Biochemist: The target is a RelE/ParE family toxin from a gammaproteobacterial type II toxin-antitoxin system.

Target sequence: MLTFGLEQADAYAAGMLERFTRIAEQPRLYQGIDHIRPGMRRSVYGAHAIYYREDGDGVLIVRILRGRDVSVALREGGET

Starting nanobody, numbered sequentially: QVQLVESGGGLVQAGGSLRLSCAASGRTSGVYKTGWFRQAPGKEREFVAVVILDVDITDYAHSVKGRFTISRDNAKNTVYLQMNSLKPEDTAVYYCAVGNTITIRHKYDYWGQGTQVTVSS

The two are predicted to dock like this:
Amino acid sequence: MLTFGLEQADAYAAGMLERFTRIAEQPRLYQGIDHIRPGMRRSVYGAHAIYYREDGDGVLIVRILRGRDVSVALREGGET
Amino acid sequence: QVQLVESGGGLVQAGGSLRLSCAASGRTSGVYKTGWFRQAPGKEREFVAVVILDVDITDYAHSVKGRFTISRDNAKNTVYLQMNSLKPEDTAVYYCAVGNTITIRHKYDYWGQGTQVTVSS
Repeated sequence: MLTFGLEQADAYAAGMLERFTRIAEQPRLYQGIDHIRPGMRRSVYGAHAIYYREDGDGVLIVRILRGRDVSVALREGGET
Repeated sequence: QVQLVESGGGLVQAGGSLRLSCAASGRTSGVYKTGWFRQAPGKEREFVAVVILDVDITDYAHSVKGRFTISRDNAKNTVYLQMNSLKPEDTAVYYCAVGNTITIRHKYDYWGQGTQVTVSS
């Protein structure tokens, strides 16, 4: 039965959307990483890290990346 | 700047299907979400569907859930909206849009020109 995996994926997606809401409401709740990128913050959800920054109009998502590739991706992803 | 071009609109009978395409060109780095919106005559533009590109998480307006599917083709920088079981109330101009704010149903920075979808009874 393959539907079990789809239900877990749906729960993960719903949890991540709830995390977005939390970040929008309290953007300074999660860790600042100014030493990597000035003004950037990181919120870890499950296997992913959500990289974002505050902007005058709200909160901007910079990237959502898996696990330990994060620091390397941010340094290389400066082009993005 | 990013440029968005919708295609695939047209006239279809109720119960039919259409697939809309949103082709992106220009600077697509830093785009976090691609959404579909629609606007019927005399009504406000409304959210239809969104895909979050880094993680392929999707969300849908209640009125289209189960009938519409958003998907993407990374190789072509294209996002699709498959519309099945179409109803006359789905008649609208459909727009694709992209943005990078954390809200998923609001605050889109770049918009396409729109494509007309007309569903006859």

Structural biologist: All structures and binding effects here are computed, not measured.

Biochemist: What happens with glycine 30 to asparagine, valine 31 to glutamine, tyrosine 32 to leucine and threonine 103 to asparagine in the nanobody?

Structural biologist: That design is predicted to bind better and becomes the parent sequence. Of these positions, only 32, in CDR1, steadily touches the target. Tyrosine lies against the toxin's Ile61 and Ile64, while leucine keeps just Ile61. An aliphatic side chain may fit better there, but no single mutation can take the credit.

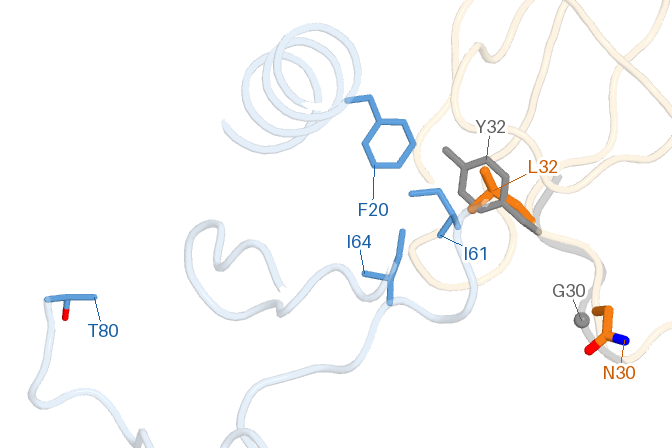
Tyrosine 32 to leucine and glycine 30 to asparagine, with old side chains gray, new ones orange, and target residues including Ile61 and Ile64 blue. Here and below, any dashes link polar atoms that lie close in one sampled model; only those that persist from model to model count as bonds in the text.

Biochemist: And aspartate 54 to tyrosine, in CDR2?

Structural biologist: Computed binding goes down. Tyrosine rests against the target's Arg63 and Ile64 but loses aspartate's hydrogen bond to the Ile64 backbone, which packing apparently cannot replace. Aspartate stays.

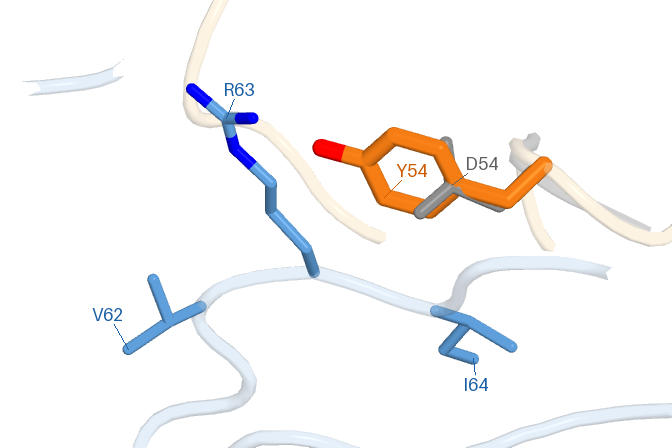
Aspartate 54 to tyrosine, beside target Arg63 and Ile64.

Biochemist: Threonine 101 to serine, in CDR3?

Structural biologist: It comes out ahead in the prediction, so serine joins the parent sequence. Threonine presses on the target's Leu60, whereas serine only grazes Val59 and Leu60. Less contact doesn't explain a gain, though losing the methyl might help the neighboring backbone settle against the target's strand.

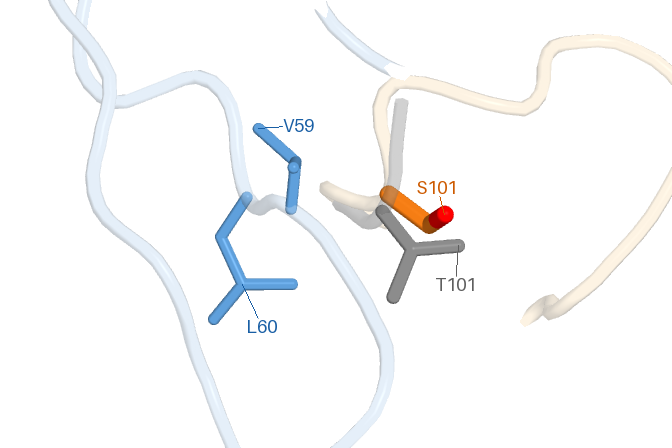
Threonine 101 to serine, near target Val59 and Leu60.

Biochemist: What about lysine 33 to leucine?

Structural biologist: The modelled interaction gets much weaker, so lysine stays. This CDR1 lysine has no stable target contact, and leucine just brushes the toxin's Leu17 and Phe20, yet the nanobody shifts. Its Ile52 gains target Met16 and Leu17, and its Ile57 trades Leu17 for Tyr12. Its Asp54 and Ile102 stop packing against Ile64 and Ile23, respectively. Lysine may help position the loops.

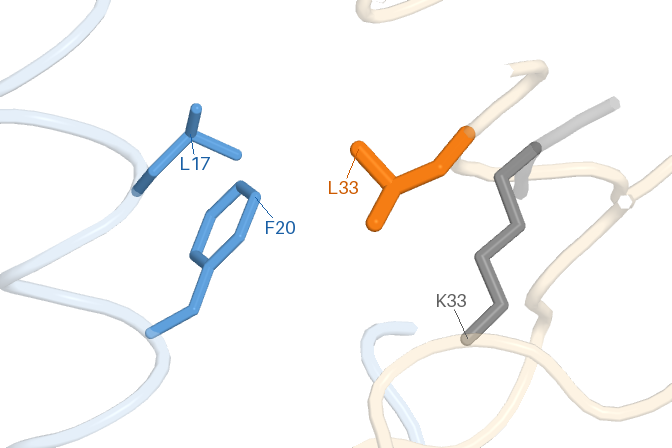
Lysine 33 to leucine, with target Leu17 and Phe20.

Biochemist: Suppose we combine asparagine 30 to serine, isoleucine 52 to alanine, threonine 58 to asparagine and isoleucine 102 to phenylalanine.

Structural biologist: That is predicted to bind far worse, with no reliable placement, and is dropped. In the parent sequence, CDR3's Ile102 nestles among target Phe20, Ile23, Ala24, Val59 and Ile61, its backbone hydrogen-bonded to Val59's. CDR2's Ile52 also covers Phe20. A ring could crowd this hydrophobic pocket while alanine leaves a gap, but the effects can't be separated.

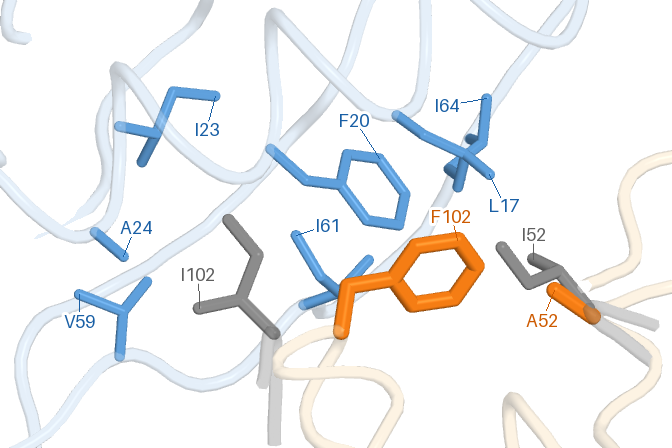
Isoleucine 102 to phenylalanine and isoleucine 52 to alanine, overlaid on the parent pose near target Phe20, Ile23 and Ile61.

Biochemist: Threonine 58 to valine?

Structural biologist: Computed binding is about level, and threonine stays. Both similarly shaped residues only skim the target's Leu17 from CDR2, so the hydroxyl seems unimportant.

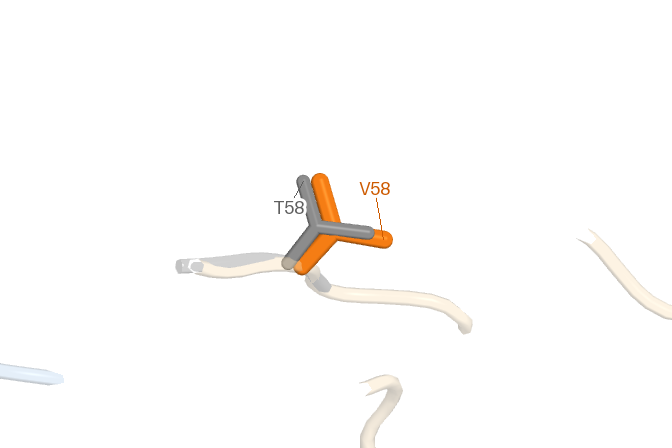
Threonine 58 to valine, with no target residue close enough to draw.

Biochemist: Isoleucine 102 to aspartate?

Structural biologist: It falls far behind in the prediction and is discarded. Isoleucine's fit in the pocket gives way to no dependable binding mode. Burying a carboxylate among nonpolar side chains would strip away its water without compensation, which likely explains this.

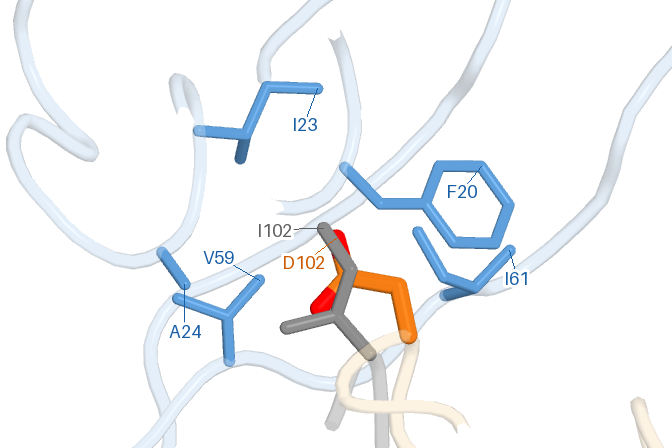
Isoleucine 102 to aspartate, overlaid on the parent pose among target Phe20, Ile23, Ala24, Val59 and Ile61.

Biochemist: How about aspartate 54 to valine, threonine 58 to glycine, serine 101 to aspartate and isoleucine 102 to methionine?

Structural biologist: Computed binding drops sharply, the placement is uncertain, and none is kept. Valine cannot make Asp54's hydrogen bond or the salt bridge it forms with target Arg63 in this parent sequence. Methionine is hydrophobic but may fill the pocket less snugly. Any of these mutations could contribute.

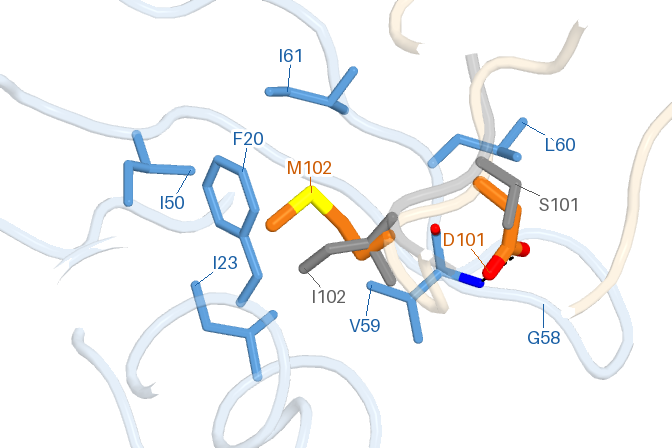
Isoleucine 102 to methionine and serine 101 to aspartate, near target Phe20, Val59, Leu60 and Ile61.

Biochemist: Asparagine 30 to glycine, leucine 32 to alanine, aspartate 59 to leucine and isoleucine 102 to arginine?

Structural biologist: The modelled interaction is far weaker, with no credible arrangement, so the parent sequence stands. Arginine brings charge to the nonpolar pocket, and alanine shortens the side chain that meets target Ile61. Both are plausible culprits, while the nanobody's Asp59 had only a glancing contact with Leu17.

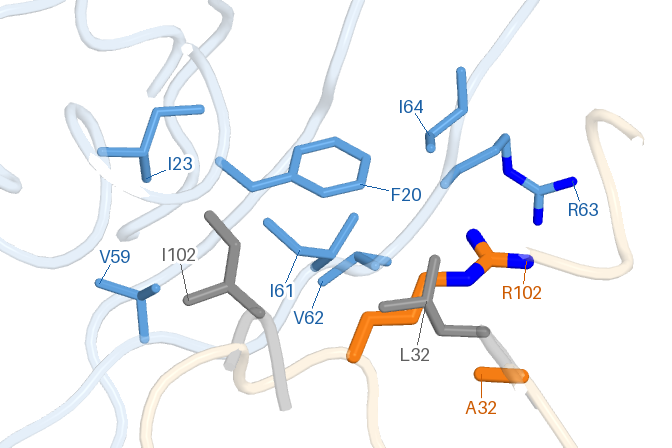
Isoleucine 102 to arginine and leucine 32 to alanine, near target Phe20, Ile23 and Ile61.

Biochemist: Histidine 106 to lysine?

Structural biologist: Predicted binding hardly moves, and histidine stays. Neither residue at this CDR3 position engages the target steadily.

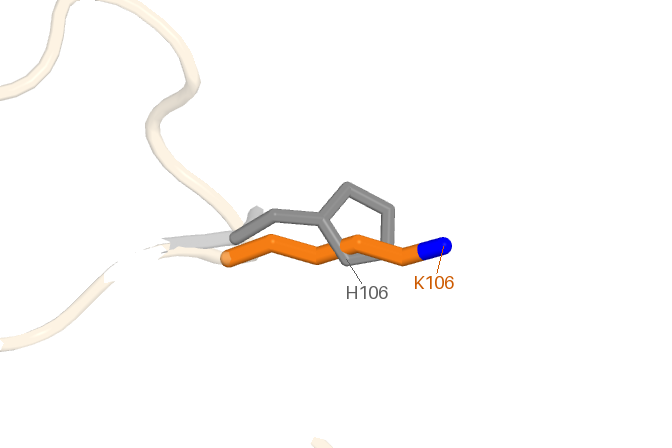
Histidine 106 to lysine, with no target residue within drawing range.

Biochemist: What does isoleucine 57 to leucine do?

Structural biologist: It is predicted to bind worse, so isoleucine stays. Both reach from CDR2 to Ala13, Met16 and Leu17 on the target's helix. The contacts don't explain the difference, but isoleucine's branching near the backbone may fit better.

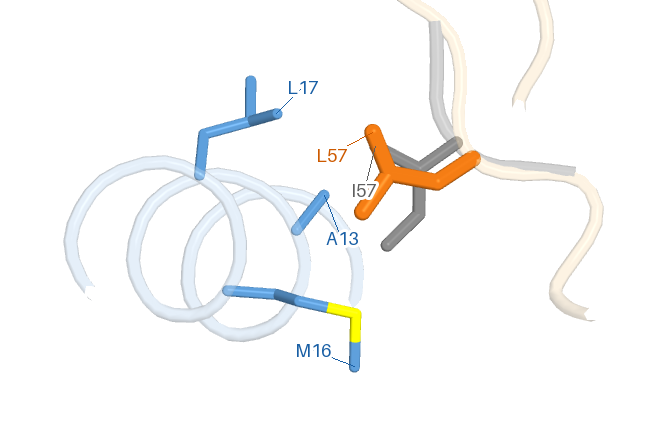
Isoleucine 57 to leucine, against target Ala13, Met16 and Leu17.

Biochemist: And isoleucine 104 to valine?

Structural biologist: The modelled interaction is essentially unchanged, and isoleucine remains. The shorter CDR3 side chain loses the target's Leu17 but keeps Phe20, suggesting that its Leu17 contact is dispensable.

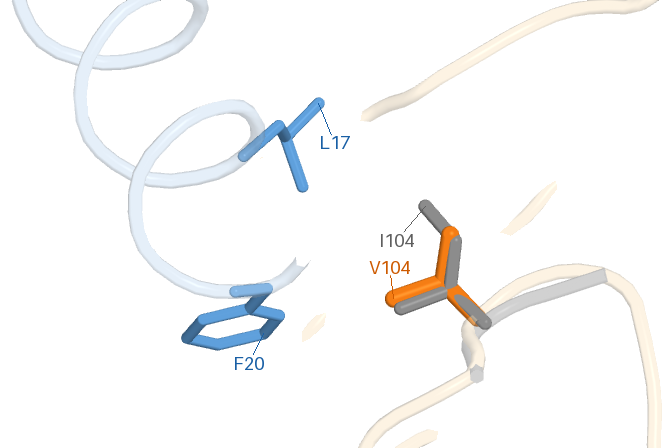
Isoleucine 104 to valine, with target Leu17 and Phe20.

Biochemist: Take asparagine 30 to aspartate, glutamine 31 to tyrosine, isoleucine 57 to valine and serine 101 to glycine.

Structural biologist: Together they come out behind in the prediction and are set aside. Positions 30 and 31 still lack steady contacts, and glycine grazes the same residues as serine. Valine keeps target Ala13 and Leu17 but loses Met16, a possible cause, although the nanobody's Leu32 gains target Ile64.

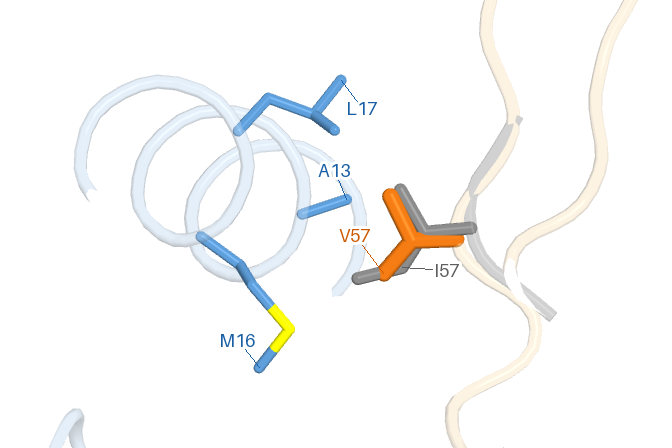
Isoleucine 57 to valine, with target Ala13, Met16 and Leu17.

Biochemist: Leucine 32 to isoleucine?

Structural biologist: The modelled interaction gets stronger, making this the parent sequence. Both residues sit against the target's Ile61, so the contacts alone give no reason. Isoleucine's shape may suit that strand better.

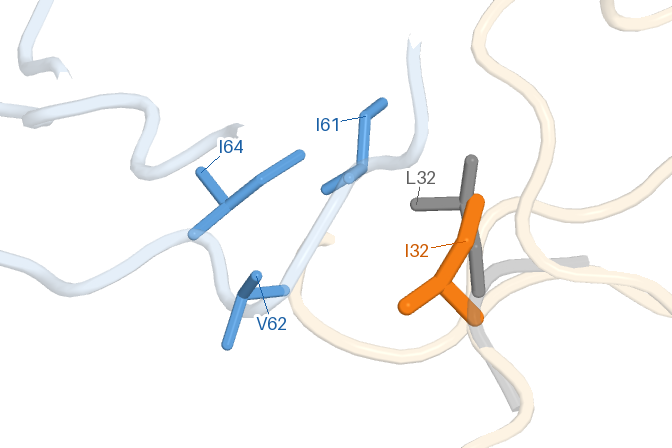
Leucine 32 to isoleucine, near target Ile61, Val62 and Ile64.

Biochemist: What about isoleucine 32 to leucine, isoleucine 52 to phenylalanine, isoleucine 57 to glutamate and isoleucine 102 to valine?

Structural biologist: Computed binding goes down steeply, no trustworthy complex emerges, and the isoleucines stay. Besides undoing the gain at 32, this adds bulk beside target Phe20, puts charge against the hydrophobic helix face and shrinks the pocket residue. How much each matters is unclear.

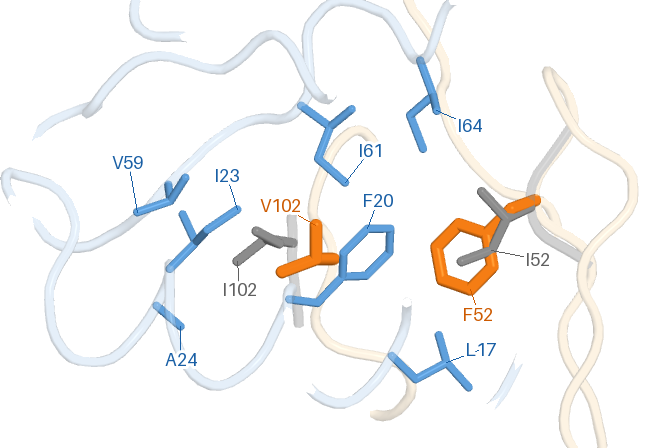
Isoleucine 102 to valine and isoleucine 52 to phenylalanine, overlaid on the parent pose near target Leu17, Phe20 and Ile61.

Biochemist: Valine 55 to tyrosine?

Structural biologist: That is predicted to bind much worse, so valine stays. This CDR2 valine touches target His48 and Ile64, while tyrosine keeps only His48. The nanobody shifts, and its Asp54 loses both the Arg63 salt bridge and its packing against Ile64. The ring is probably too bulky.

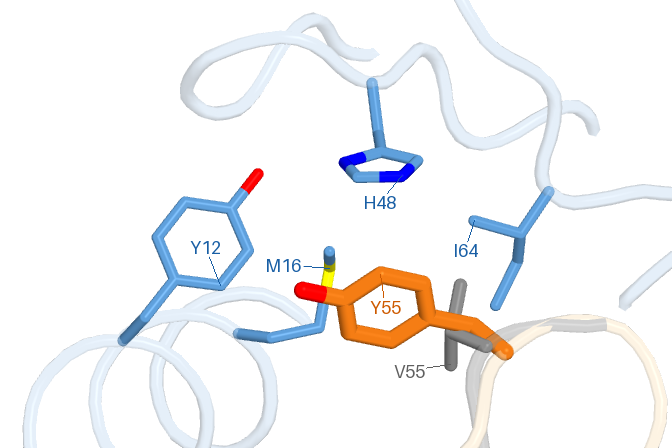
Valine 55 to tyrosine, near target His48 and Ile64.

Biochemist: Aspartate 54 to serine?

Structural biologist: It comes out about even in the prediction, and aspartate is retained. The nanobody shifts, and serine gives up the Arg63 salt bridge and the packing but keeps the hydrogen bond to the target's Ile64 backbone. Since tyrosine loses that bond and fares worse, it seems to matter more than the charge.

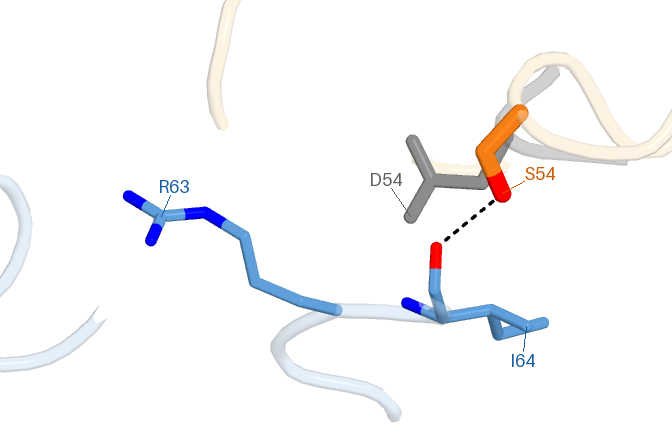
Aspartate 54 to serine, with target Arg63 and Ile64.

Biochemist: Which design is best overall?

Structural biologist: The one carrying Asn30, Gln31, Ile32, Ser101 and Asn103. It is predicted to bind far better than the starting nanobody, with a confidently modelled interface.

Its sequence: QVQLVESGGGLVQAGGSLRLSCAASGRTSNQIKTGWFRQAPGKEREFVAVVILDVDITDYAHSVKGRFTISRDNAKNTVYLQMNSLKPEDTAVYYCAVGNSINIRHKYDYWGQGTQVTVSS

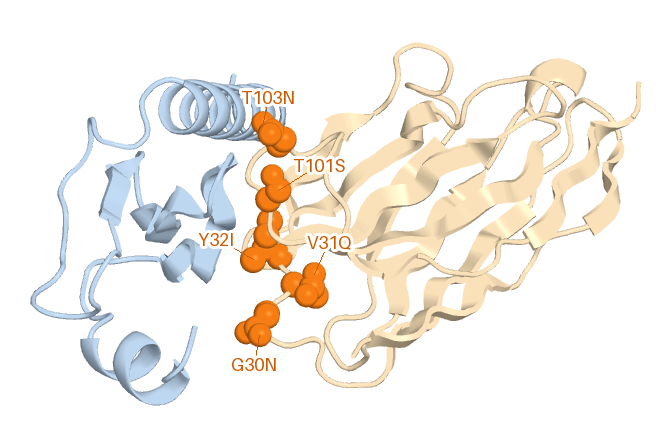
The whole final complex, with the target pale blue, the nanobody pale orange and side chains differing from the start as orange spheres.

Biochemist: So what does this target want from a binder?

Structural biologist: The predictions favor branched aliphatic side chains across its helices and strands. The nanobody's Ile102 fills the pocket by target Phe20, while the backbones of 100 and 102 hydrogen-bond to target Ile61 and Val59. Nanobody residues 52 and 104 also cover Phe20, with valine sufficient at 104. Isoleucine beats leucine at 32 and 57, and serine beats threonine at 101. Position 54 suits a small polar residue that can hydrogen-bond to the target's Ile64 backbone, beside a compact valine at 55. The predictions argue against charge at 102, tyrosine at 54 or 55, and leucine in place of Lys33, even though that lysine makes no steady target contact.